Interviewer: The target is gamma-glutamylcyclotransferase from Methylosinus.

Its sequence is: MPLYFAYGANMDVAAMAVRCPHSRPLGLGRLARYRFAILETGYATVAPDARAQVHGLLYDLAVADVPALDRYEEIGRRLYRKVVQPVLRAPVGSARALVYIGTSTREGPAAPGYVENIVASARALGLPAAYIAFLESHAPNAQQRMSRR

The starting minibinder is: QSPREKAELAALAIKTVAEAYASLPGLSEEAGKAIVENYVKSDLFRGQLRKMSDEELRELVRDLERSPLGGKKSVQVAIRAIREELRRRAEQ

Predicted complex (target, then binder):
Amino acid sequence: MPLYFAYGANMDVAAMAVRCPHSRPLGLGRLARYRFAILETGYATVAPDARAQVHGLLYDLAVADVPALDRYEEIGRRLYRKVVQPVLRAPVGSARALVYIGTSTREGPAAPGYVENIVASARALGLPAAYIAFLESHAPNAQQRMSRR
Amino acid sequence: QSPREKAELAALAIKTVAEAYASLPGLSEEAGKAIVENYVKSDLFRGQLRKMSDEELRELVRDLERSPLGGKKSVQVAIRAIREELRRRAEQ
């Protein structure tokens, strides 16, 4: 049975419950040897990085919900591709899960409000403070906020 | 989707949110309660309730009360919010 690892917008459990109503969150996960990044499209991906890890939420993905999730991730437009990766589970264990990875590797600024919503979800899930700070650094105005008058 | 199917999906979504924040490892019960408190004040939640009849809301309350997680604070917040909606409808 496929598990799904969410590291971006789908960490918002309320939004995900509407999008994929038959799927349930299982717990926190970590995707080792990847780092969170923002693509030039303004949306999240994960990129290979031997010294990093990505925190996120594992879902038990119902078969009935796969078409809706694929549509949301724009698989048919080839903006994201599905891969299966080992994901470490909190508090212990591992499982193979679907991960949606952007087909582009060019990074750029986040869409307005996008990172802020991801950060809100990360806080709600109790992700580590250092990881949340790292996510926050991807917001378009993060560095400018402290330099204003 | 029929009106009945929309109501069933709304009920399922509400239950999923309430129970997720009651059971996720590493999340304190107080944090889960606070998150569901914000959710039940949201336009999303209000829209979900509007898809459900009084009887469907009562059925959802019974389902949440019978849940193994029904005693958790986040689930109790959802139950109270649904009961408040039922009271509001009865006063109209």
């Amino acid at each position: 049975m496929p598990l799904y690892f969410a590291y971006g917008a789908n960490m918002d459990v309320a939004a995900m419950a509407v999008r994929c109503p038959h799927s349930r969150p299982l717990g926190l996960g970590r995707l080792a040897r990847y780092r969170f990044a923002i693509l030039e499209t303004g949306y999240a991906t994960v990129a290979p990085d031997a010294r990093a890890q990505v925190h996120g939420l594992l879902y038990d993905l119902a078969v009935a919900d796969v078409p809706a999730l694929d549509r949301y991730e724009e698989i048919g437009r080839r903006l994201y591709r599905k891969v299966v990766q080992p994901v470490l589970r909190a508090p212990v264990g591992s499982a193979r899960a679907l991960v949606y990875i952007g087909t582009s590797t060019r990074e750029g600024p986040a869409a307005p409000g996008y990172v802020e919503n991801i950060v809100a979800s990360a806080r709600a899930l109790g992700l580590p403070a250092a990881y949340i700070a790292f996510l926050e650094s991807h917001a378009p105005n993060a560095q400018q906020r402290m330099s204003r008058r | 989707q029929s009106p009945r199917e929309k109501a069933e999906l709304a009920a399922l979504a509400i239950k999923t949110v309430a129970e997720a924040y009651a059971s996720l490892p590493g999340l304190s019960e107080e944090a889960g309660k606070a998150i569901v408190e914000n959710y039940v004040k949201s336009d999303l939640f209000r829209g979900q309730l509007r898809k459900m009849s009084d009887e469907e809301l009562r059925e959802l309350v019974r389902d949440l009360e019978r849940s193994p997680l029904g005693g958790k604070k986040s689930v109790q917040v959802a139950i109270r919010a649904i009961r408040e909606e039922l009271r509001r409808r009865a006063e109209q």

Designer: All structures and outcomes here are computed predictions, not measurements, and real binding may differ.

Interviewer: The first step makes L12Y, Y21V and L24F in the binder. What happens?

Designer: Together they are expected to reduce affinity greatly. In the binder's first helix, Leu12 rests against target Pro21 and His22, and Tyr21 against target Val13. The loop residue Leu24 skims target Pro25, Leu26, Gly27, Leu57 and Leu125. With two leucines enlarged and the tyrosine shortened, the binder has no reliable placement, though no single mutation can be blamed.

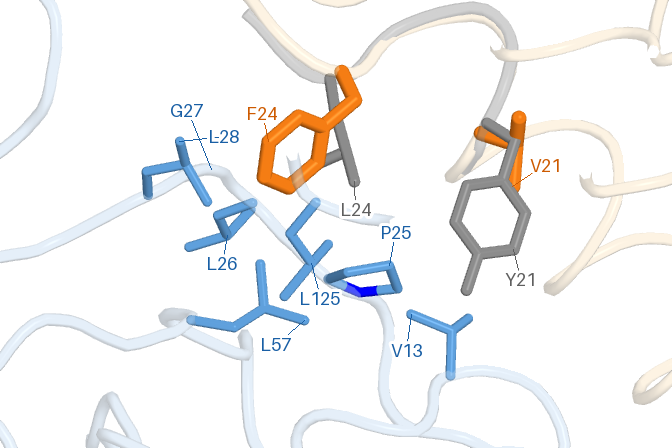
L24F and Y21V are overlaid on the earlier pose near target Val13, Pro25 and Leu125, with old side chains gray, new ones orange and target residues blue. The close-ups each come from a single predicted structure, whose polar contacts are dashed; only those that persist from model to model count as bonds in the text.

Interviewer: What about I35F, Y39L and L44Y?

Designer: This is a far poorer predicted binder. Ile35 and Tyr39, in the binder's second helix, cover target Ala124 and Ala14 respectively, while Leu44 in the third meets target Ala14 and Val18. The variant docks unconvincingly. These small target side chains may bring the helices too close to admit new rings.

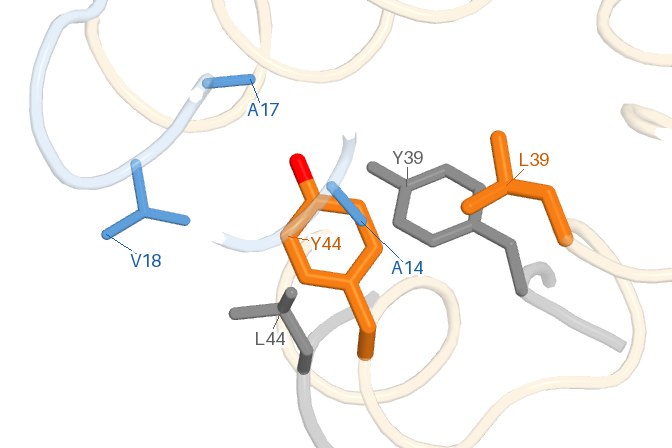
L44Y and Y39L appear with target Ala14, Ala17 and Val18.

Interviewer: And Y21H alone?

Designer: It is predicted to be deleterious. The binder's tyrosine leans on target Val13, whereas histidine keeps no stable contact, perhaps because its smaller, more polar ring covers valine poorly. Binder Leu24 gains contact with target Leu26, but that does not make up the loss.

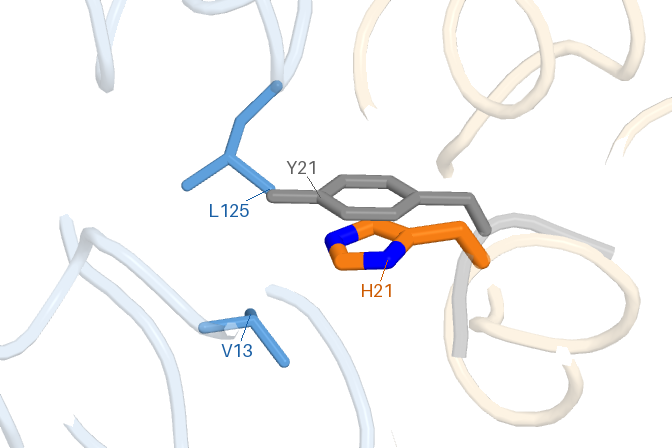
Y21H is shown with target Val13 and Leu125.

Interviewer: How does V17M fare?

Designer: The variant is much less likely to bind, by the model. Val17 in the binder's first helix nestles against target Val13 and Ala14, and with methionine no dependable complex emerges. As this is a lone mutation, I infer that the space suits a compact side chain better than a long, flexible one, even when both are hydrophobic.

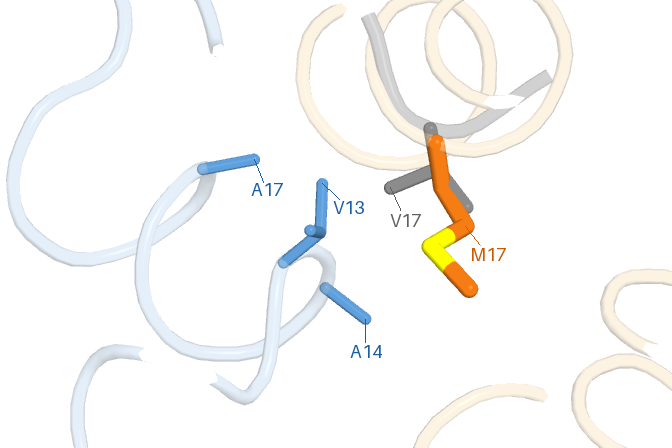
V17M is drawn beside target Val13, Ala14 and Ala17.

Interviewer: What do E19A, A20V and L27Y do?

Designer: They are expected to make a much weaker binder. Binder Ala20 lies against target Pro25, its neighbour Glu19 grazes target Arg24, and the loop's Leu27 brushes target Ala124 and Leu125. Afterwards the binding mode is uncertain. Valine may crowd the proline, but the other mutations could matter as much.

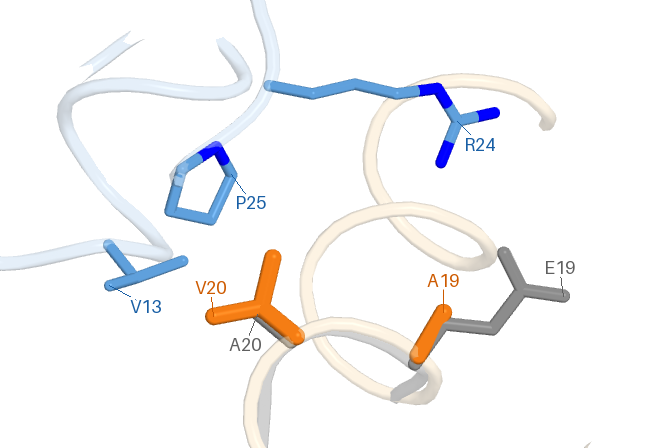
A20V and E19A are superimposed on the earlier pose with target Val13, Arg24 and Pro25.

Interviewer: Suppose the step is A13N, A20L and Q48F?

Designer: That is predicted to be strongly deleterious. Binder Ala13 and Ala20 fit against target Ala17 and Pro25 respectively, and Gln48 in the third helix just reaches target Val18. The model cannot place the variant with confidence. Enlarging both alanines could hold the first helix off the target, although phenylalanine's share is unknown.

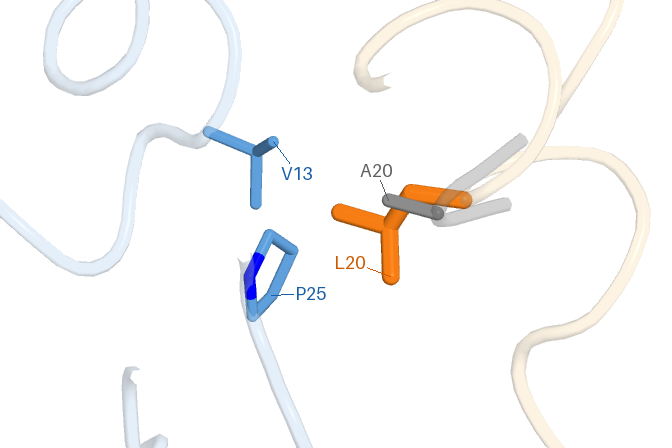
A20L appears beside target Val13 and Pro25.

Interviewer: How about L12I, L24K and L27V?

Designer: A large reduction in affinity is expected. Binder Leu12 contacts target Pro21 and His22, while the two loop leucines lightly touch a mostly nonpolar patch that includes target Leu125. No trustworthy arrangement remains. Placing a charged lysine by that patch is one possible cause. The starting design is still the running best.

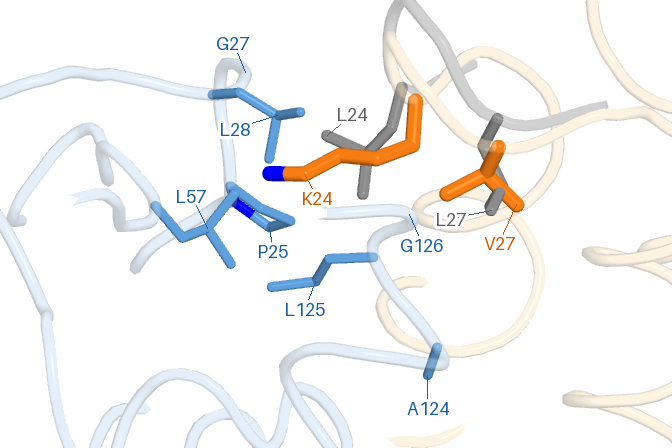
L24K and L27V are laid onto the earlier pose near target Pro25, Leu57, Ala124 and Leu125.

Interviewer: What comes of E19F, P25S and L44F?

Designer: By the model, this design is far less likely to bind. Binder Glu19 only skirts target Arg24, and binder Pro25 skirts target Leu26, Gly27, Leu28 and Ala90, but Leu44 sits squarely on target Ala14 and Val18. The variant finds no clear seat. Phenylalanine may be too bulky at position 44, or losing proline may loosen the loop.

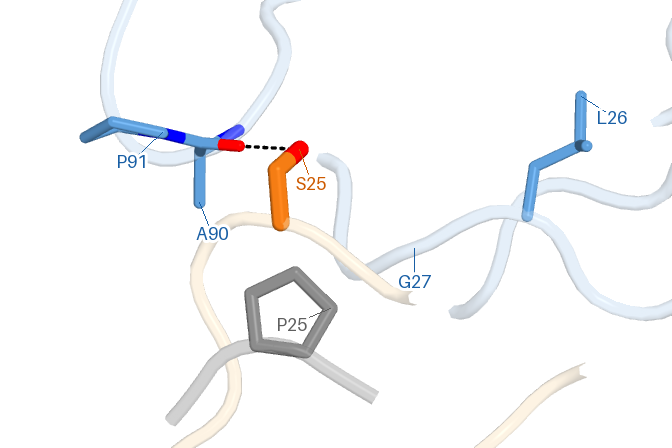
P25S is shown with target Leu26, Gly27, Ala90 and Pro91.

Interviewer: And L69Y?

Designer: It is expected to enhance affinity, and the variant becomes the running best. Position 69 lies in a binder loop, where neither leucine nor tyrosine keeps hold of the target. The contacts do not explain the gain.

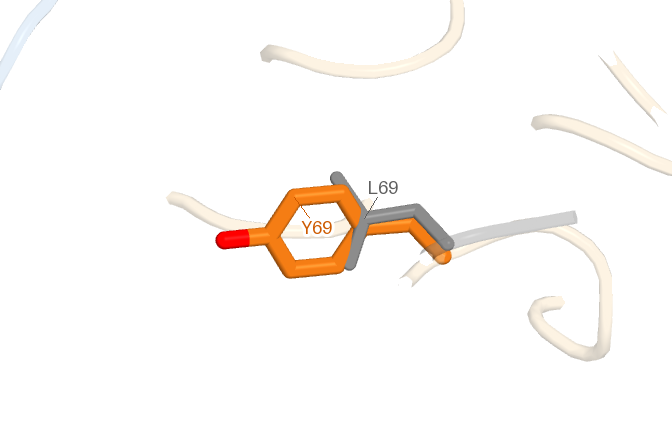
L69Y is shown with no target residue near enough to draw.

Interviewer: With Tyr69 carried forward, what does I35T do?

Designer: It gives a far better predicted binder. Threonine in the second helix meets target Ala124 just as isoleucine does, and binder Tyr21 now reaches that alanine too. Threonine keeps the branched shape but is smaller and more polar, so it may leave room for the tyrosine to settle in. The running best now carries L69Y and I35T.

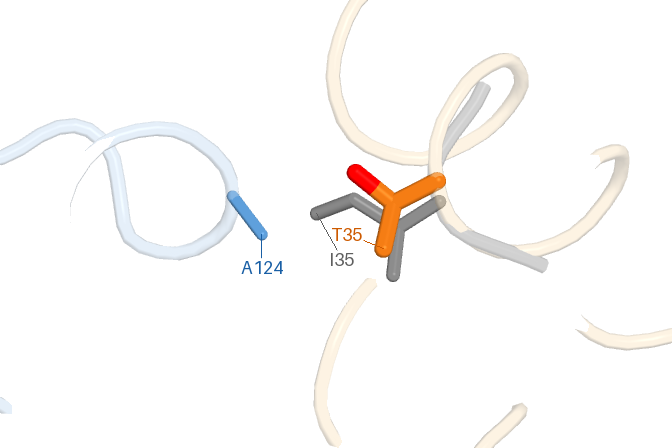
I35T is drawn next to target Ala124.

Interviewer: What is the effect of R50E?

Designer: It is predicted to be about neutral and is not kept. Neither arginine nor glutamate at this spot in the binder's third helix engages the target consistently, which may be why reversing the charge matters so little.

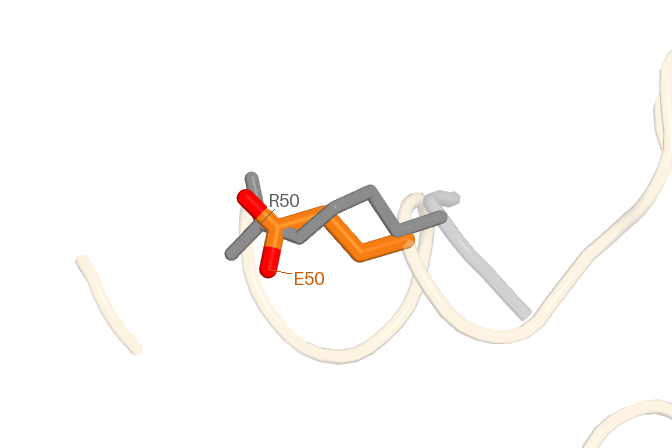
R50E appears with no target residue within drawing range.

Interviewer: And of R66A?

Designer: Expected affinity is essentially unchanged, so the running best stands. Arg66, in the binder's fourth helix, has no lasting contact with the target, and neither does alanine. Trimming it seems to take nothing from the interface.

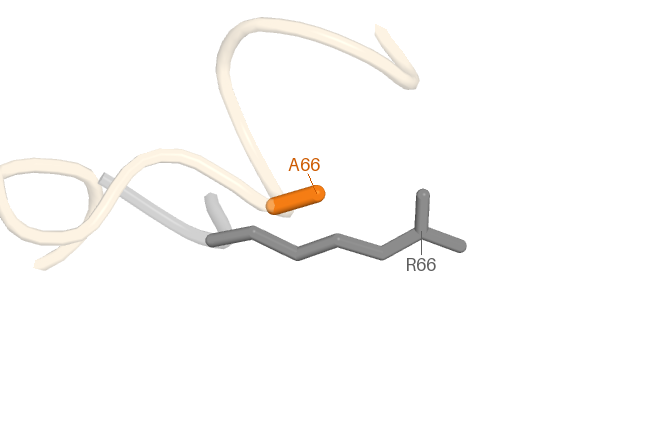
R66A is pictured without target residues, none being close enough.

Interviewer: How does L12R turn out?

Designer: This too is predicted to be roughly neutral, and it is set aside. In the running best, binder Leu12 rests on target His22 alone, and arginine does the same. The hydrocarbon part of its side chain can plausibly stand in for leucine.

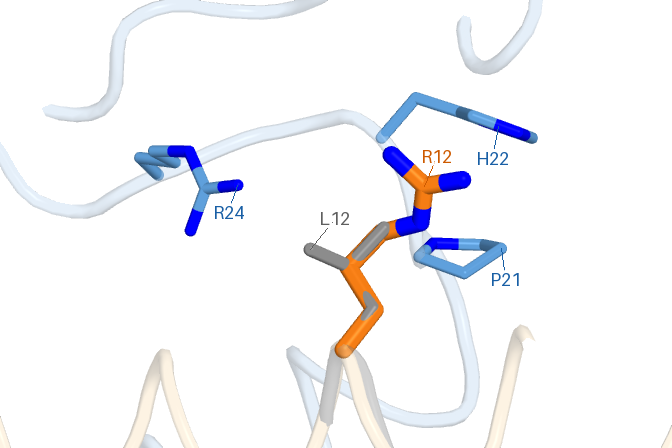
L12R is shown with target Pro21, His22 and Arg24.

Interviewer: What about L12F, T16N and Y39L?

Designer: The result is expected to be a much weaker binder. Binder Leu12, Thr16 and Tyr39 lie against target His22, Ala17 and Ala14 respectively, and once they change, the docking becomes unreliable. Asparagine lacks threonine's methyl group, and leucine lacks tyrosine's broad ring, so the target alanines may lose cover. Y39L also belongs to an earlier unfavorable trio, but neither step isolates it.

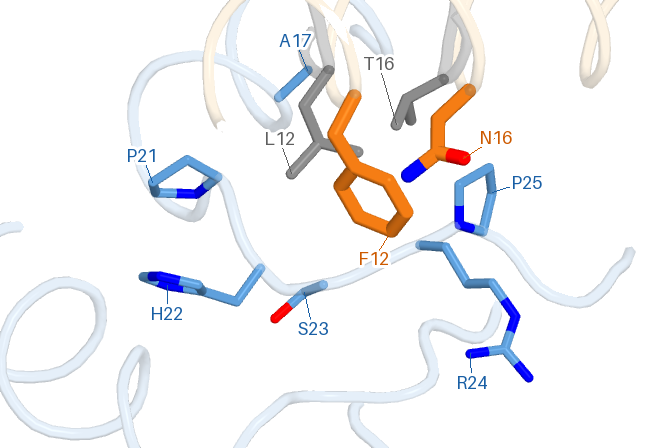
T16N and L12F appear with target Ala17, Pro21, His22 and nearby residues.

Interviewer: And Q1M, L12R and S74A?

Designer: The combination is predicted to be beneficial, and all three join the running best. Where binder Leu12 simply touches target His22, Arg12 now forms a hydrogen bond with it. Binder Tyr21 and Leu27 also settle onto target Leu125. Position 1 at the binder's tip and position 74 in its fifth helix make no persistent target contact before or after. Since L12R alone is about neutral, arginine cannot take the credit by itself.

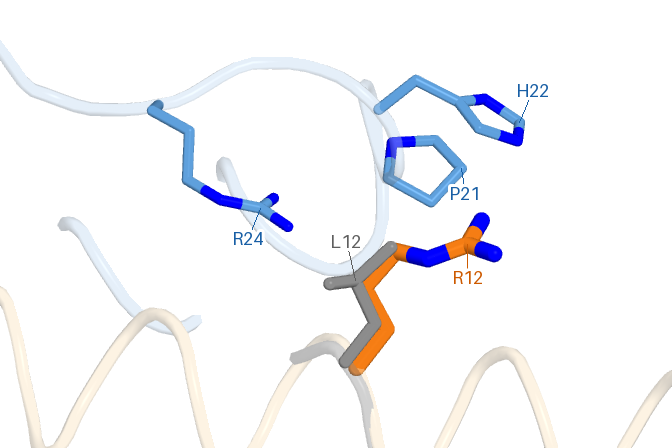
L12R is drawn alongside target Pro21, His22 and Arg24.

Interviewer: What happens with Y21N, P25A and L44A?

Designer: They are expected to reduce affinity sharply, and are dropped. Binder Tyr21 by now spans target Val13, Ala124 and Leu125, Leu44 covers target Ala14 and Val18, and binder Pro25 grazes target Leu26 through Leu28. The variant has no credible docked position, probably because shrinking the tyrosine and leucine removes much nonpolar surface, though the proline may contribute.

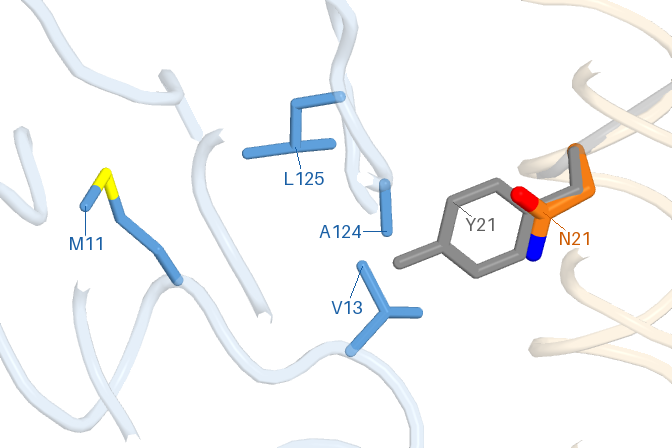
Y21N is overlaid on the earlier pose with target Met11, Val13, Ala124 and Leu125.

Interviewer: Which design is best overall?

Designer: The one carrying Q1M, L12R, I35T, L69Y and S74A. It is a far better predicted binder than the start, with a confidently modelled interface.

Its sequence is: MSPREKAELAARAIKTVAEAYASLPGLSEEAGKATVENYVKSDLFRGQLRKMSDEELRELVRDLERSPYGGKKAVQVAIRAIREELRRRAEQ

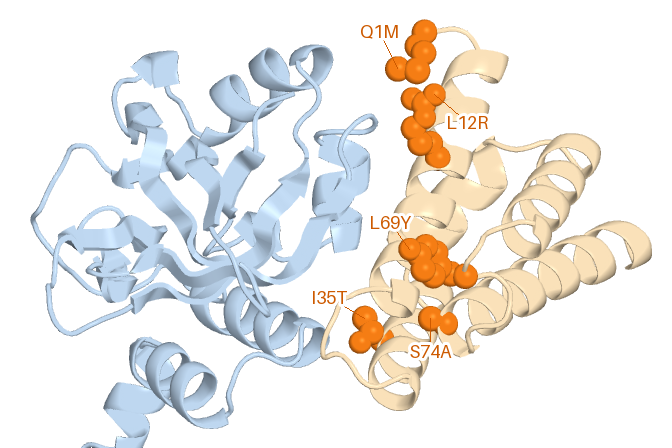
The whole final complex shows the target in pale blue and the binder in pale orange, with side chains that differ from the start as orange spheres.

Interviewer: So what does this target want from a binder?

Designer: The predictions favor a close fit to a largely nonpolar surface. Along the binder's first helix, that means compact side chains: Ala13 and Thr16 on target Ala17, Val17 on target Val13 and Ala14, and Ala20 on target Pro25. In the second helix, threonine is strongly favored over isoleucine at position 35, opposite target Ala124.

Larger binder residues complete the interface. Tyr21 bridges target Val13, Ala124 and Leu125, Tyr39 and Leu44 cover target Ala14, with Leu44 also on Val18, and Leu9 and Leu27 meet target Pro21 and Leu125 respectively. Binder position 12 accepts leucine or arginine, and arginine can hydrogen bond to target His22. Positions without direct contact can matter too, as Tyr69 shows.

The predictions argue against methionine at binder position 17 and histidine at 21, each tested alone. They also disfavor enlarging Ala13 or Ala20, swapping Tyr39 for leucine, and making Leu44 either aromatic or tiny, though that evidence comes only from combined mutations.